# Designing a minibinder against a BppU family baseplate protein

The target is a BppU family phage baseplate upper protein from Peptostreptococcaceae, possibly a single domain of it. Its binding site spans several strands and the neighbouring loops, and the binder is a helical protein of 82 residues.

Target sequence: MFKNNLLRIFTIDVDMKTIGKNINTKALFNTKDYKTSILKFNLSMDNKPLDISNCKVIVRILKGNKDKVEIEGKILDAENGVVIVGLNKRALECIGENWVELLVQYNEQKLYSPRMYYTVSNNIYGKGDA

Starting binder: GPKEIDELLEDPAMVLLVGVLDELSKIVSKQSGGDPDALKRLSIPEIRELVREYMENNPKKRKKESTEQVLEKFDILMGNIN

Modelled complex:
Amino acid sequence: MFKNNLLRIFTIDVDMKTIGKNINTKALFNTKDYKTSILKFNLSMDNKPLDISNCKVIVRILKGNKDKVEIEGKILDAENGVVIVGLNKRALECIGENWVELLVQYNEQKLYSPRMYYTVSNNIYGKGDA
Amino acid sequence: GPKEIDELLEDPAMVLLVGVLDELSKIVSKQSGGDPDALKRLSIPEIRELVREYMENNPKKRKKESTEQVLEKFDILMGNIN
Repeated sequence: MFKNNLLRIFTIDVDMKTIGKNINTKALFNTKDYKTSILKFNLSMDNKPLDISNCKVIVRILKGNKDKVEIEGKILDAENGVVIVGLNKRALECIGENWVELLVQYNEQKLYSPRMYYTVSNNIYGKGDA
Repeated sequence: GPKEIDELLEDPAMVLLVGVLDELSKIVSKQSGGDPDALKRLSIPEIRELVREYMENNPKKRKKESTEQVLEKFDILMGNIN
């Protein structure tokens, strides 16, 4: 018998001063994944954990079809810059590379992460799976 | 309708549970020779007991959520999968 799924947590170390684009998070999900898909970000700056106390974090997602999804990141450990986000159905519906950036807000200040992507695939039954 | 994972994470106890499960995955993996899937091989009741033990042995990691609140969220997370 198949056990209940445990959370699928992909941890990404994010250097907020990285200039590079197209960072592959290596996170892989299925379009039909439900209640299991989590990205965990460890934010750093200047080789130190980024203290995000009193910050709001928005996970901004641009899907391959140009649709946008924004999900509030939940701060797991503020002093060490640890944020999690659960990927809902809208975040998982587009097969292929889905682009992600974090927006860290503190009062009027805004700090954007490098561009990253996670990859979504179909299950083996494809579109016909109910 | 049914809640999505991002909606469940609006509850601080659920956020804490995710953190605890992630730490337990690392601990069990190390005890199993580095197997990243070691926690997943345990039964749901065994994992639940590990969550309870972790919460009670790490009171400094606890925010304002009690062990019972976290276990309630564990039951919701595992029981809401149809």

All structures and outcomes here come from computational prediction, and none is measured. Each mutant is built from the template, meaning the best design so far, and compared with it. Changes always refer to binder residues.

## 1. Ile5Leu and Leu42Trp

Problem: Do Ile5Leu and Leu42Trp together hurt predicted binding?

Solution: No, the pair is essentially neutral, and the template stays. In helix 1, Leu5 keeps isoleucine's contacts with target Lys35, Ile38 and Gly86, trading Leu87 for Ser37. Loop position 42 only grazes the target with either side chain, while binder Asp6 gains contact with target Ile71. Leucine's similar size and hydrophobicity probably let it stand in for isoleucine.

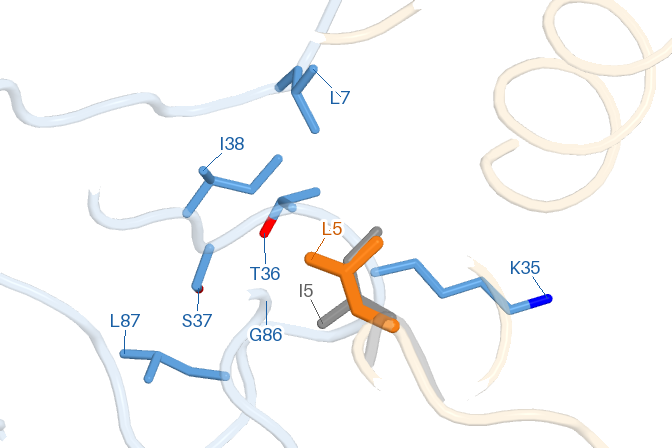
Ile5Leu near target Lys35, Ser37, Ile38 and Gly86, with the old side chain gray, the new one orange and target residues blue. Dashes in these pictures mark polar contacts in a single prediction; the description keeps to bonds found in a majority of the models.

## 2. Val15Pro and Ile81Tyr

Problem: What would you anticipate from Val15Pro with Ile81Tyr?

Solution: A large decline in predicted binding, so both are dropped. Val15, in helix 2, rests against target Lys74, Leu76 and Ile84, whereas proline reaches only Lys74. Position 81, in helix 5, has no lasting contact before or after. Lost hydrophobic packing and proline's tendency to distort helices are plausible causes, though the two changes cannot be separated.

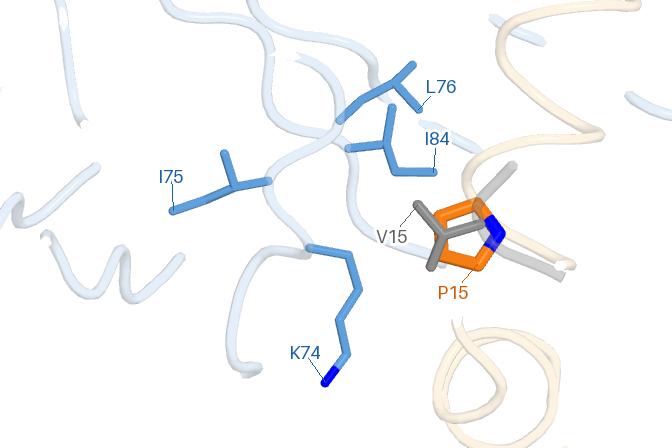
Val15Pro beside target Lys74, Leu76 and Ile84.

## 3. Ser43Glu

Problem: How does predicted binding shift, if at all, with Ser43Glu?

Solution: It hardly shifts, and the template stands. This loop serine brushes target Lys3, and glutamate brushes Met1 instead. The added charge finds no salt bridge, which suggests a peripheral position.

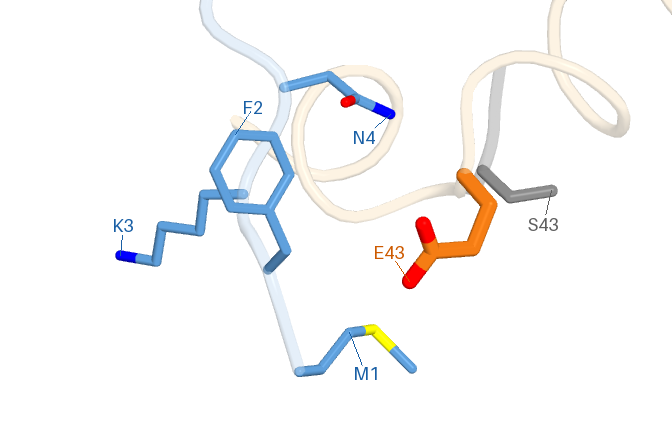
Ser43Glu near target Met1 and Lys3.

## 4. Val18Glu

Problem: Is Val18Glu predicted to enhance affinity, reduce it or be neutral?

Solution: It sharply reduces predicted affinity and is discarded. Val18, in helix 2, sits against target Ile38 and Ile84, and the mutant cannot be placed reliably on the target. Burying a carboxylate against these isoleucines probably costs hydration with nothing to repay it.

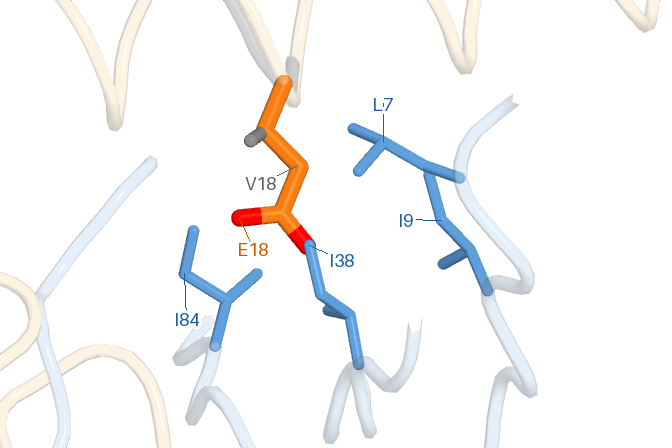
Val18Glu laid onto the template's pose, among target Leu7, Ile9, Ile38 and Ile84.

## 5. Lys63Tyr

Problem: By your best estimate, does Lys63Tyr strengthen, weaken or preserve binding?

Solution: It preserves binding, by this prediction, and the template remains. Lys63, in helix 4, only skims target Leu76, and tyrosine finds no consistent partner. Binder Glu23 gains a salt bridge to target Lys40, without evident benefit.

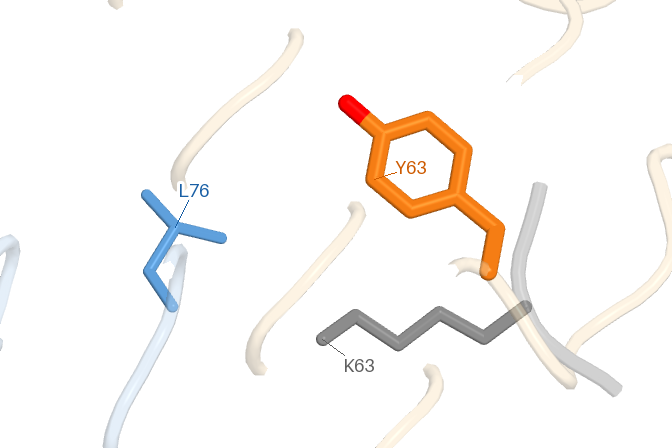
Lys63Tyr with target Leu76.

## 6. Leu39Phe

Problem: Does Leu39Phe reduce the binder's predicted affinity?

Solution: No, it leaves it about as is, and is not retained. Neither hydrophobic side chain holds a contact with the target from this loop. Elsewhere, binder Asp22 and Ile81 settle against target Lys40 and Lys35, respectively, to little apparent effect.

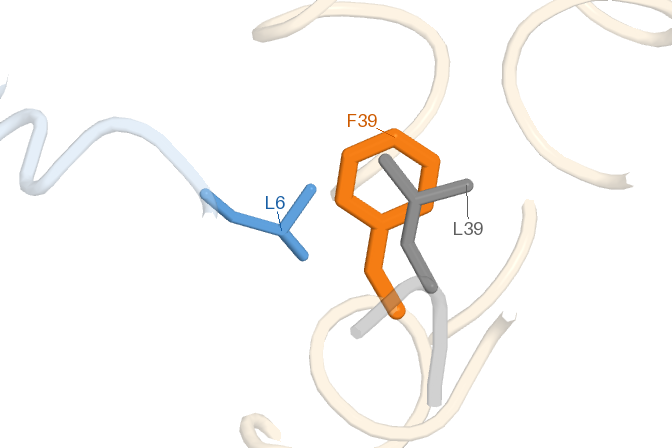
Leu39Phe with target Leu6.

## 7. Leu21Gln

Problem: Does Leu21Gln hurt binding in the model?

Solution: No, it helps predicted binding, and this mutant becomes the template. Leu21, in helix 2, scarcely reaches target Leu7. Glutamine lies against target Leu6, Leu7 and Ile9 and hydrogen-bonds to the Leu7 backbone. Target Ile9 also exchanges binder Asp22 for Val18, and binder Leu39 meets target Leu6. The amide probably helps by pairing with a backbone group that leucine cannot satisfy.

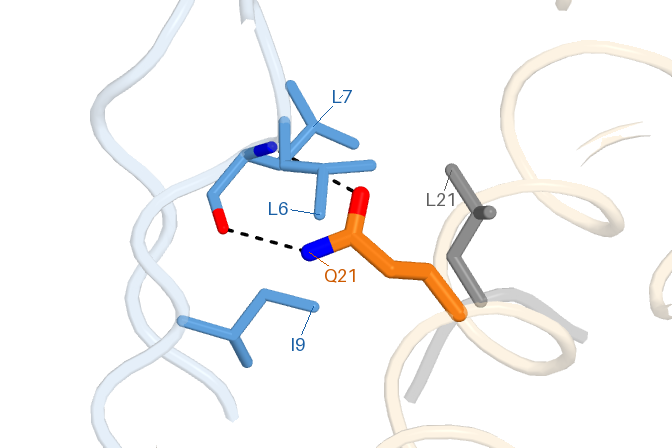
Leu21Gln beside target Leu6, Leu7 and Ile9.

## 8. Asp6Ser

Problem: What outcome would you anticipate from Asp6Ser?

Solution: Essentially no change in predicted binding, so Asp6 stays. In helix 1, aspartate touches and hydrogen-bonds to target Asn88, and serine bonds to it through both side chain and backbone. Binder Asp22 gains packing with target Lys40, while binder Glu4 loses packing with target Lys89. Hydrogen bonding seems to matter more than charge at position 6.

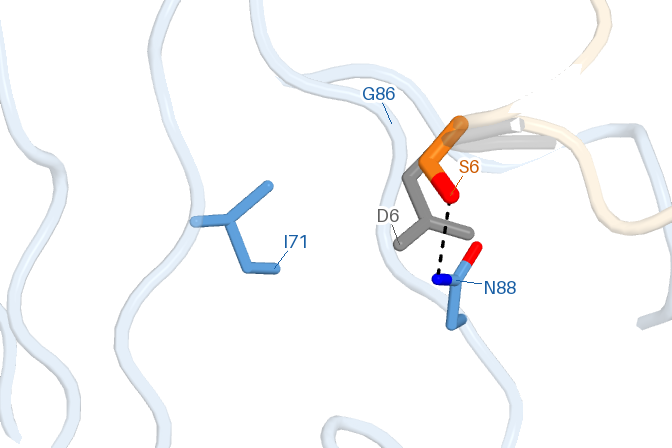
Asp6Ser near target Gly86 and Asn88.

## 9. Leu39Gln

Problem: Which way, if any, does Leu39Gln shift predicted binding?

Solution: Steeply downward, and Leu39 is kept. In this template, the loop leucine leans on target Leu6, a contact glutamine loses. Binder Gln21 also loses target Leu6, Val18 loses target Ile9, and Glu4 loses its bond to the target's Lys89 backbone. Since phenylalanine was tolerated earlier, position 39 probably needs a hydrophobic side chain to support this region.

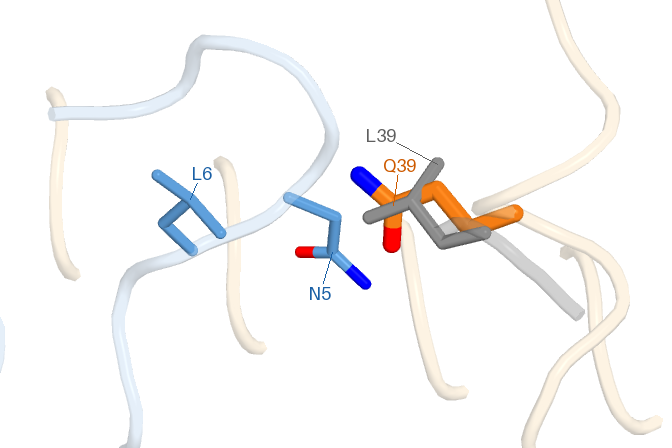
Leu39Gln near target Asn5 and Leu6.

## 10. Pro59Glu

Problem: Would you class Pro59Glu as affinity-enhancing, affinity-reducing or neutral in the prediction?

Solution: Affinity-reducing, as modelled, so it is set aside. Neither residue engages the target from helix 4, and binder Met14 and Asp22 actually gain contacts with target Leu7 and Lys40, respectively. The contacts do not explain the decline.

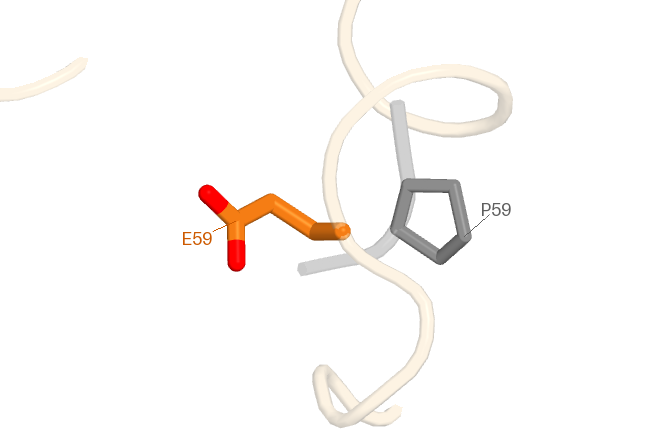
Pro59Glu, with no target residue close enough to draw.

## 11. Glu4Arg

Problem: Do you estimate that Glu4Arg strengthens, weakens or preserves binding?

Solution: It greatly weakens predicted binding, and the template holds. Glu4, in the loop before helix 1, touches target Asn88 and Lys89 and hydrogen-bonds to the Lys89 backbone. With arginine, no dependable binding arrangement emerges. A long, positive side chain may be repelled by target Lys35 and Lys89.

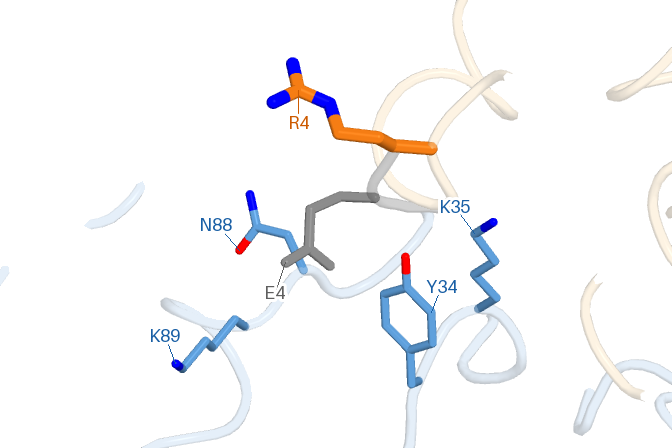
Glu4Arg laid onto the template's pose, near target Tyr34, Lys35, Asn88 and Lys89.

## 12. Ile81Glu

Problem: Does Ile81Glu lower predicted affinity?

Solution: No, it leaves it much the same, and Ile81 remains. Neither side chain maintains a target contact from helix 5, which may explain why a charge is tolerated in this template. Binder Lys40 loses its backbone hydrogen bond to target Asn4 at no clear cost.

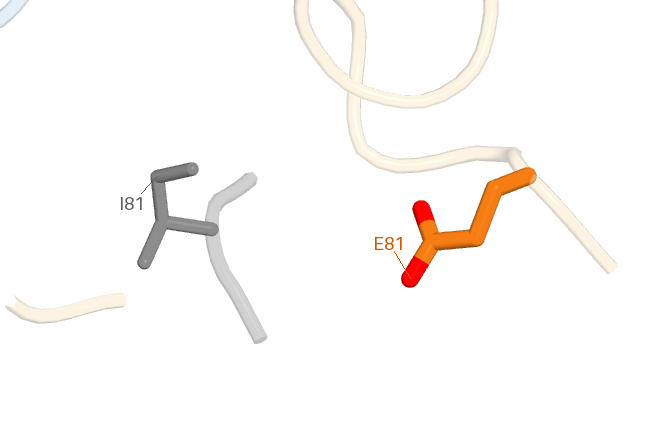
Ile81Glu, with the old binder laid onto the new pose and no target residue near enough to draw.

## 13. Glu4Pro and Lys40Arg

Problem: Is the combination of Glu4Pro and Lys40Arg predicted to hurt binding?

Solution: No, it improves predicted binding, and both enter the template. Pro4 gives up target Asn88 and Lys89 and lightly touches Tyr34, so glutamate's contacts are dispensable here. Binder Ile5 gains target Leu7 and a backbone-to-backbone bond with Tyr34 but loses Leu87. Binder Pro2 replaces Leu8 against target Lys35, and binder Lys3 releases target Tyr34.

At loop position 40, arginine keeps lysine's packing with target Leu6 and trades a bond to Asn4 for bonds to the Leu6 and Leu7 backbone. Its guanidinium group suits backbone carbonyls, while proline may stiffen the binder's opening loop. Neither change can be credited alone.

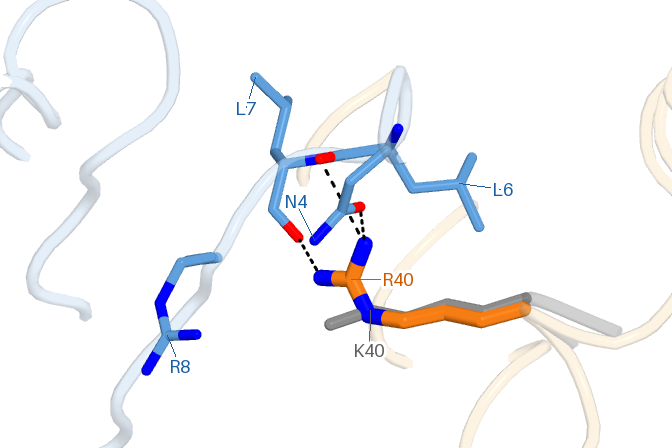
Lys40Arg beside target Asn4, Leu6 and Leu7.

## 14. Asn80Lys and Ile81Leu

Problem: What do you anticipate when Asn80Lys accompanies Ile81Leu?

Solution: A large fall in predicted binding, and neither is carried forward. In helix 5, Asn80 has no persistent target contact, while Ile81 now touches target Asn5. The mutant's placement becomes uncertain. These sparse contacts do not explain the loss or show which change causes it.

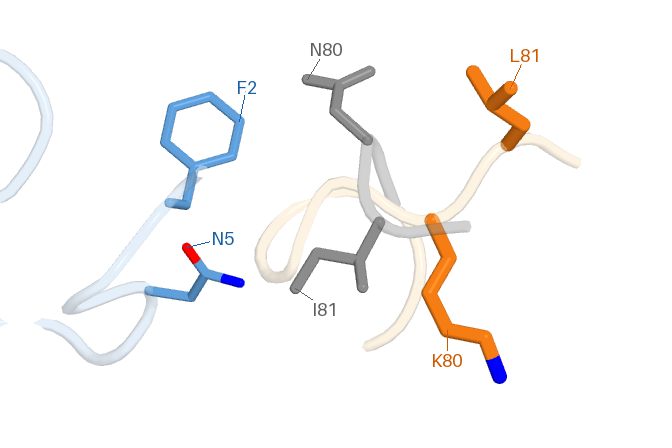
Asn80Lys and Ile81Leu laid onto the template's pose, near target Phe2 and Asn5.

## 15. Gly79Lys

Problem: Does predicted binding shift with Gly79Lys, and in which direction?

Solution: It shifts upward, making this the new template. Neither residue at position 79 holds a target contact. However, binder Ile81 gains a backbone hydrogen bond to target Asn5 and packing with Leu6 and Lys35, while binder Met78 leaves target Asn5. Lysine favors helices more than glycine does, so it may act by steadying helix 5.

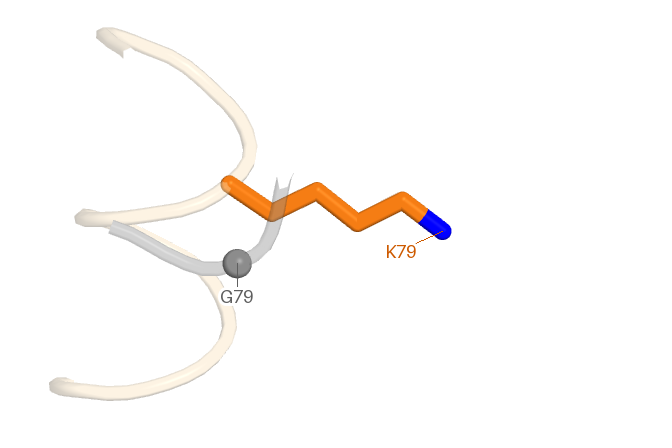
Gly79Lys, with no target residue within drawing range.

## 16. Arg40Asp

Problem: How would you categorise the predicted effect of Arg40Asp on affinity?

Solution: Affinity-reducing, by this prediction, so Arg40 stays. From its loop, arginine lies against target Phe2 and Leu6, pairs backbones with Lys3 and bonds to the Leu6 and Leu7 backbone. Aspartate offers only a backbone bond to target Asn4. Other contacts reshuffle, with binder Val15 losing target Ile84. Short and negative, aspartate probably lacks the reach and hydrogen-bond donors that lysine and arginine provide.

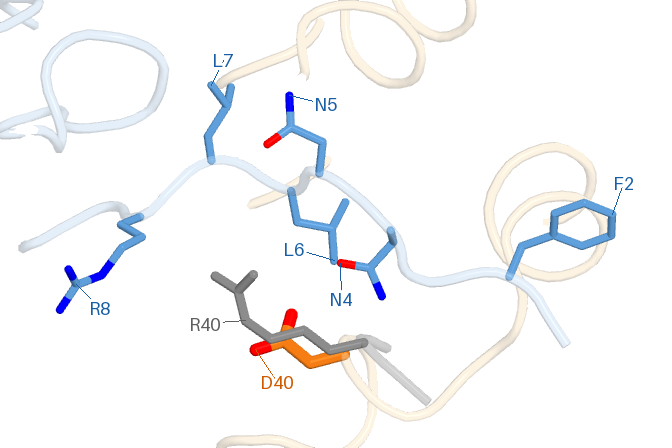
Arg40Asp near target Phe2, Asn4, Leu6 and Leu7.

## 17. Leu9Glu

Problem: What is your estimate for Leu9Glu: stronger, weaker or preserved binding?

Solution: Much weaker, by this prediction, and the change is rejected. Leu9, in helix 1, covers target Ile84, and the model cannot dock the mutant with confidence. As at position 18, a charge probably suits this hydrophobic surface poorly.

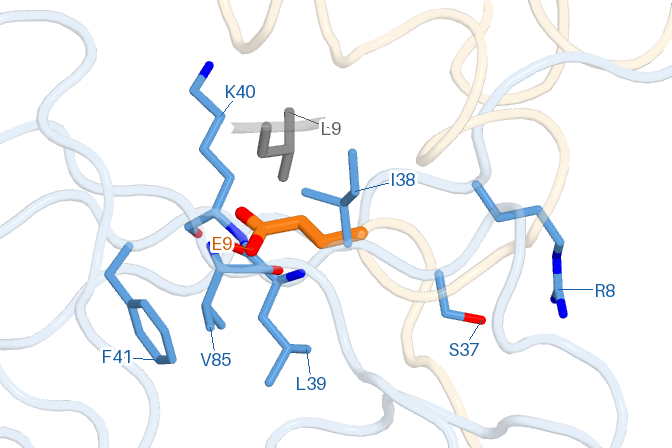
Leu9Glu laid onto the template's pose, with target Ile38, Lys40 and Val85 among the residues drawn.

## What this target wants from a binder

The best design is mutant 15, carrying Glu4Pro, Leu21Gln, Lys40Arg and Gly79Lys. Its predicted binding is far better than the starting design's, and its interface is modelled with confidence.

Final binder: GPKPIDELLEDPAMVLLVGVQDELSKIVSKQSGGDPDALRRLSIPEIRELVREYMENNPKKRKKESTEQVLEKFDILMKNIN

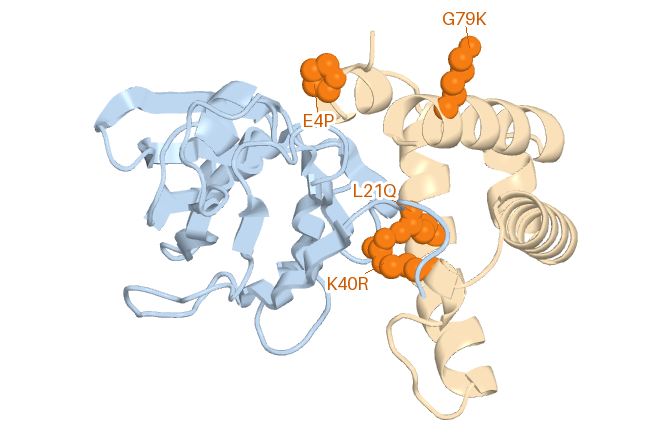
The whole final complex, with the target pale blue, the binder pale orange and side chains that differ from the start as orange spheres.

The predictions favor hydrophobic side chains at binder positions 5, 9, 15 and 18, covering the surface formed by target Leu7, Ile9, Ile38, Leu76 and Ile84. They also favor a hydrophobic residue at binder position 39, beside target Leu6.

Along the backbone of target Leu6 and Leu7, they favor long hydrogen-bonding side chains, namely binder Gln21 and Arg40, the latter introduced together with Pro4. At the rim, binder position 6 accepts aspartate or serine against target Asn88. Binder Glu10 and Asp22 form salt bridges with target Lys74 and Lys40, though neither is tested. Lysine is preferred to glycine at binder position 79, apparently indirectly.

In the binder, the predictions argue against glutamate at 9, 18 or 59, glutamine at 39, arginine at 4 and aspartate at 40. They also disfavor the pairs Val15Pro with Ile81Tyr and Asn80Lys with Ile81Leu.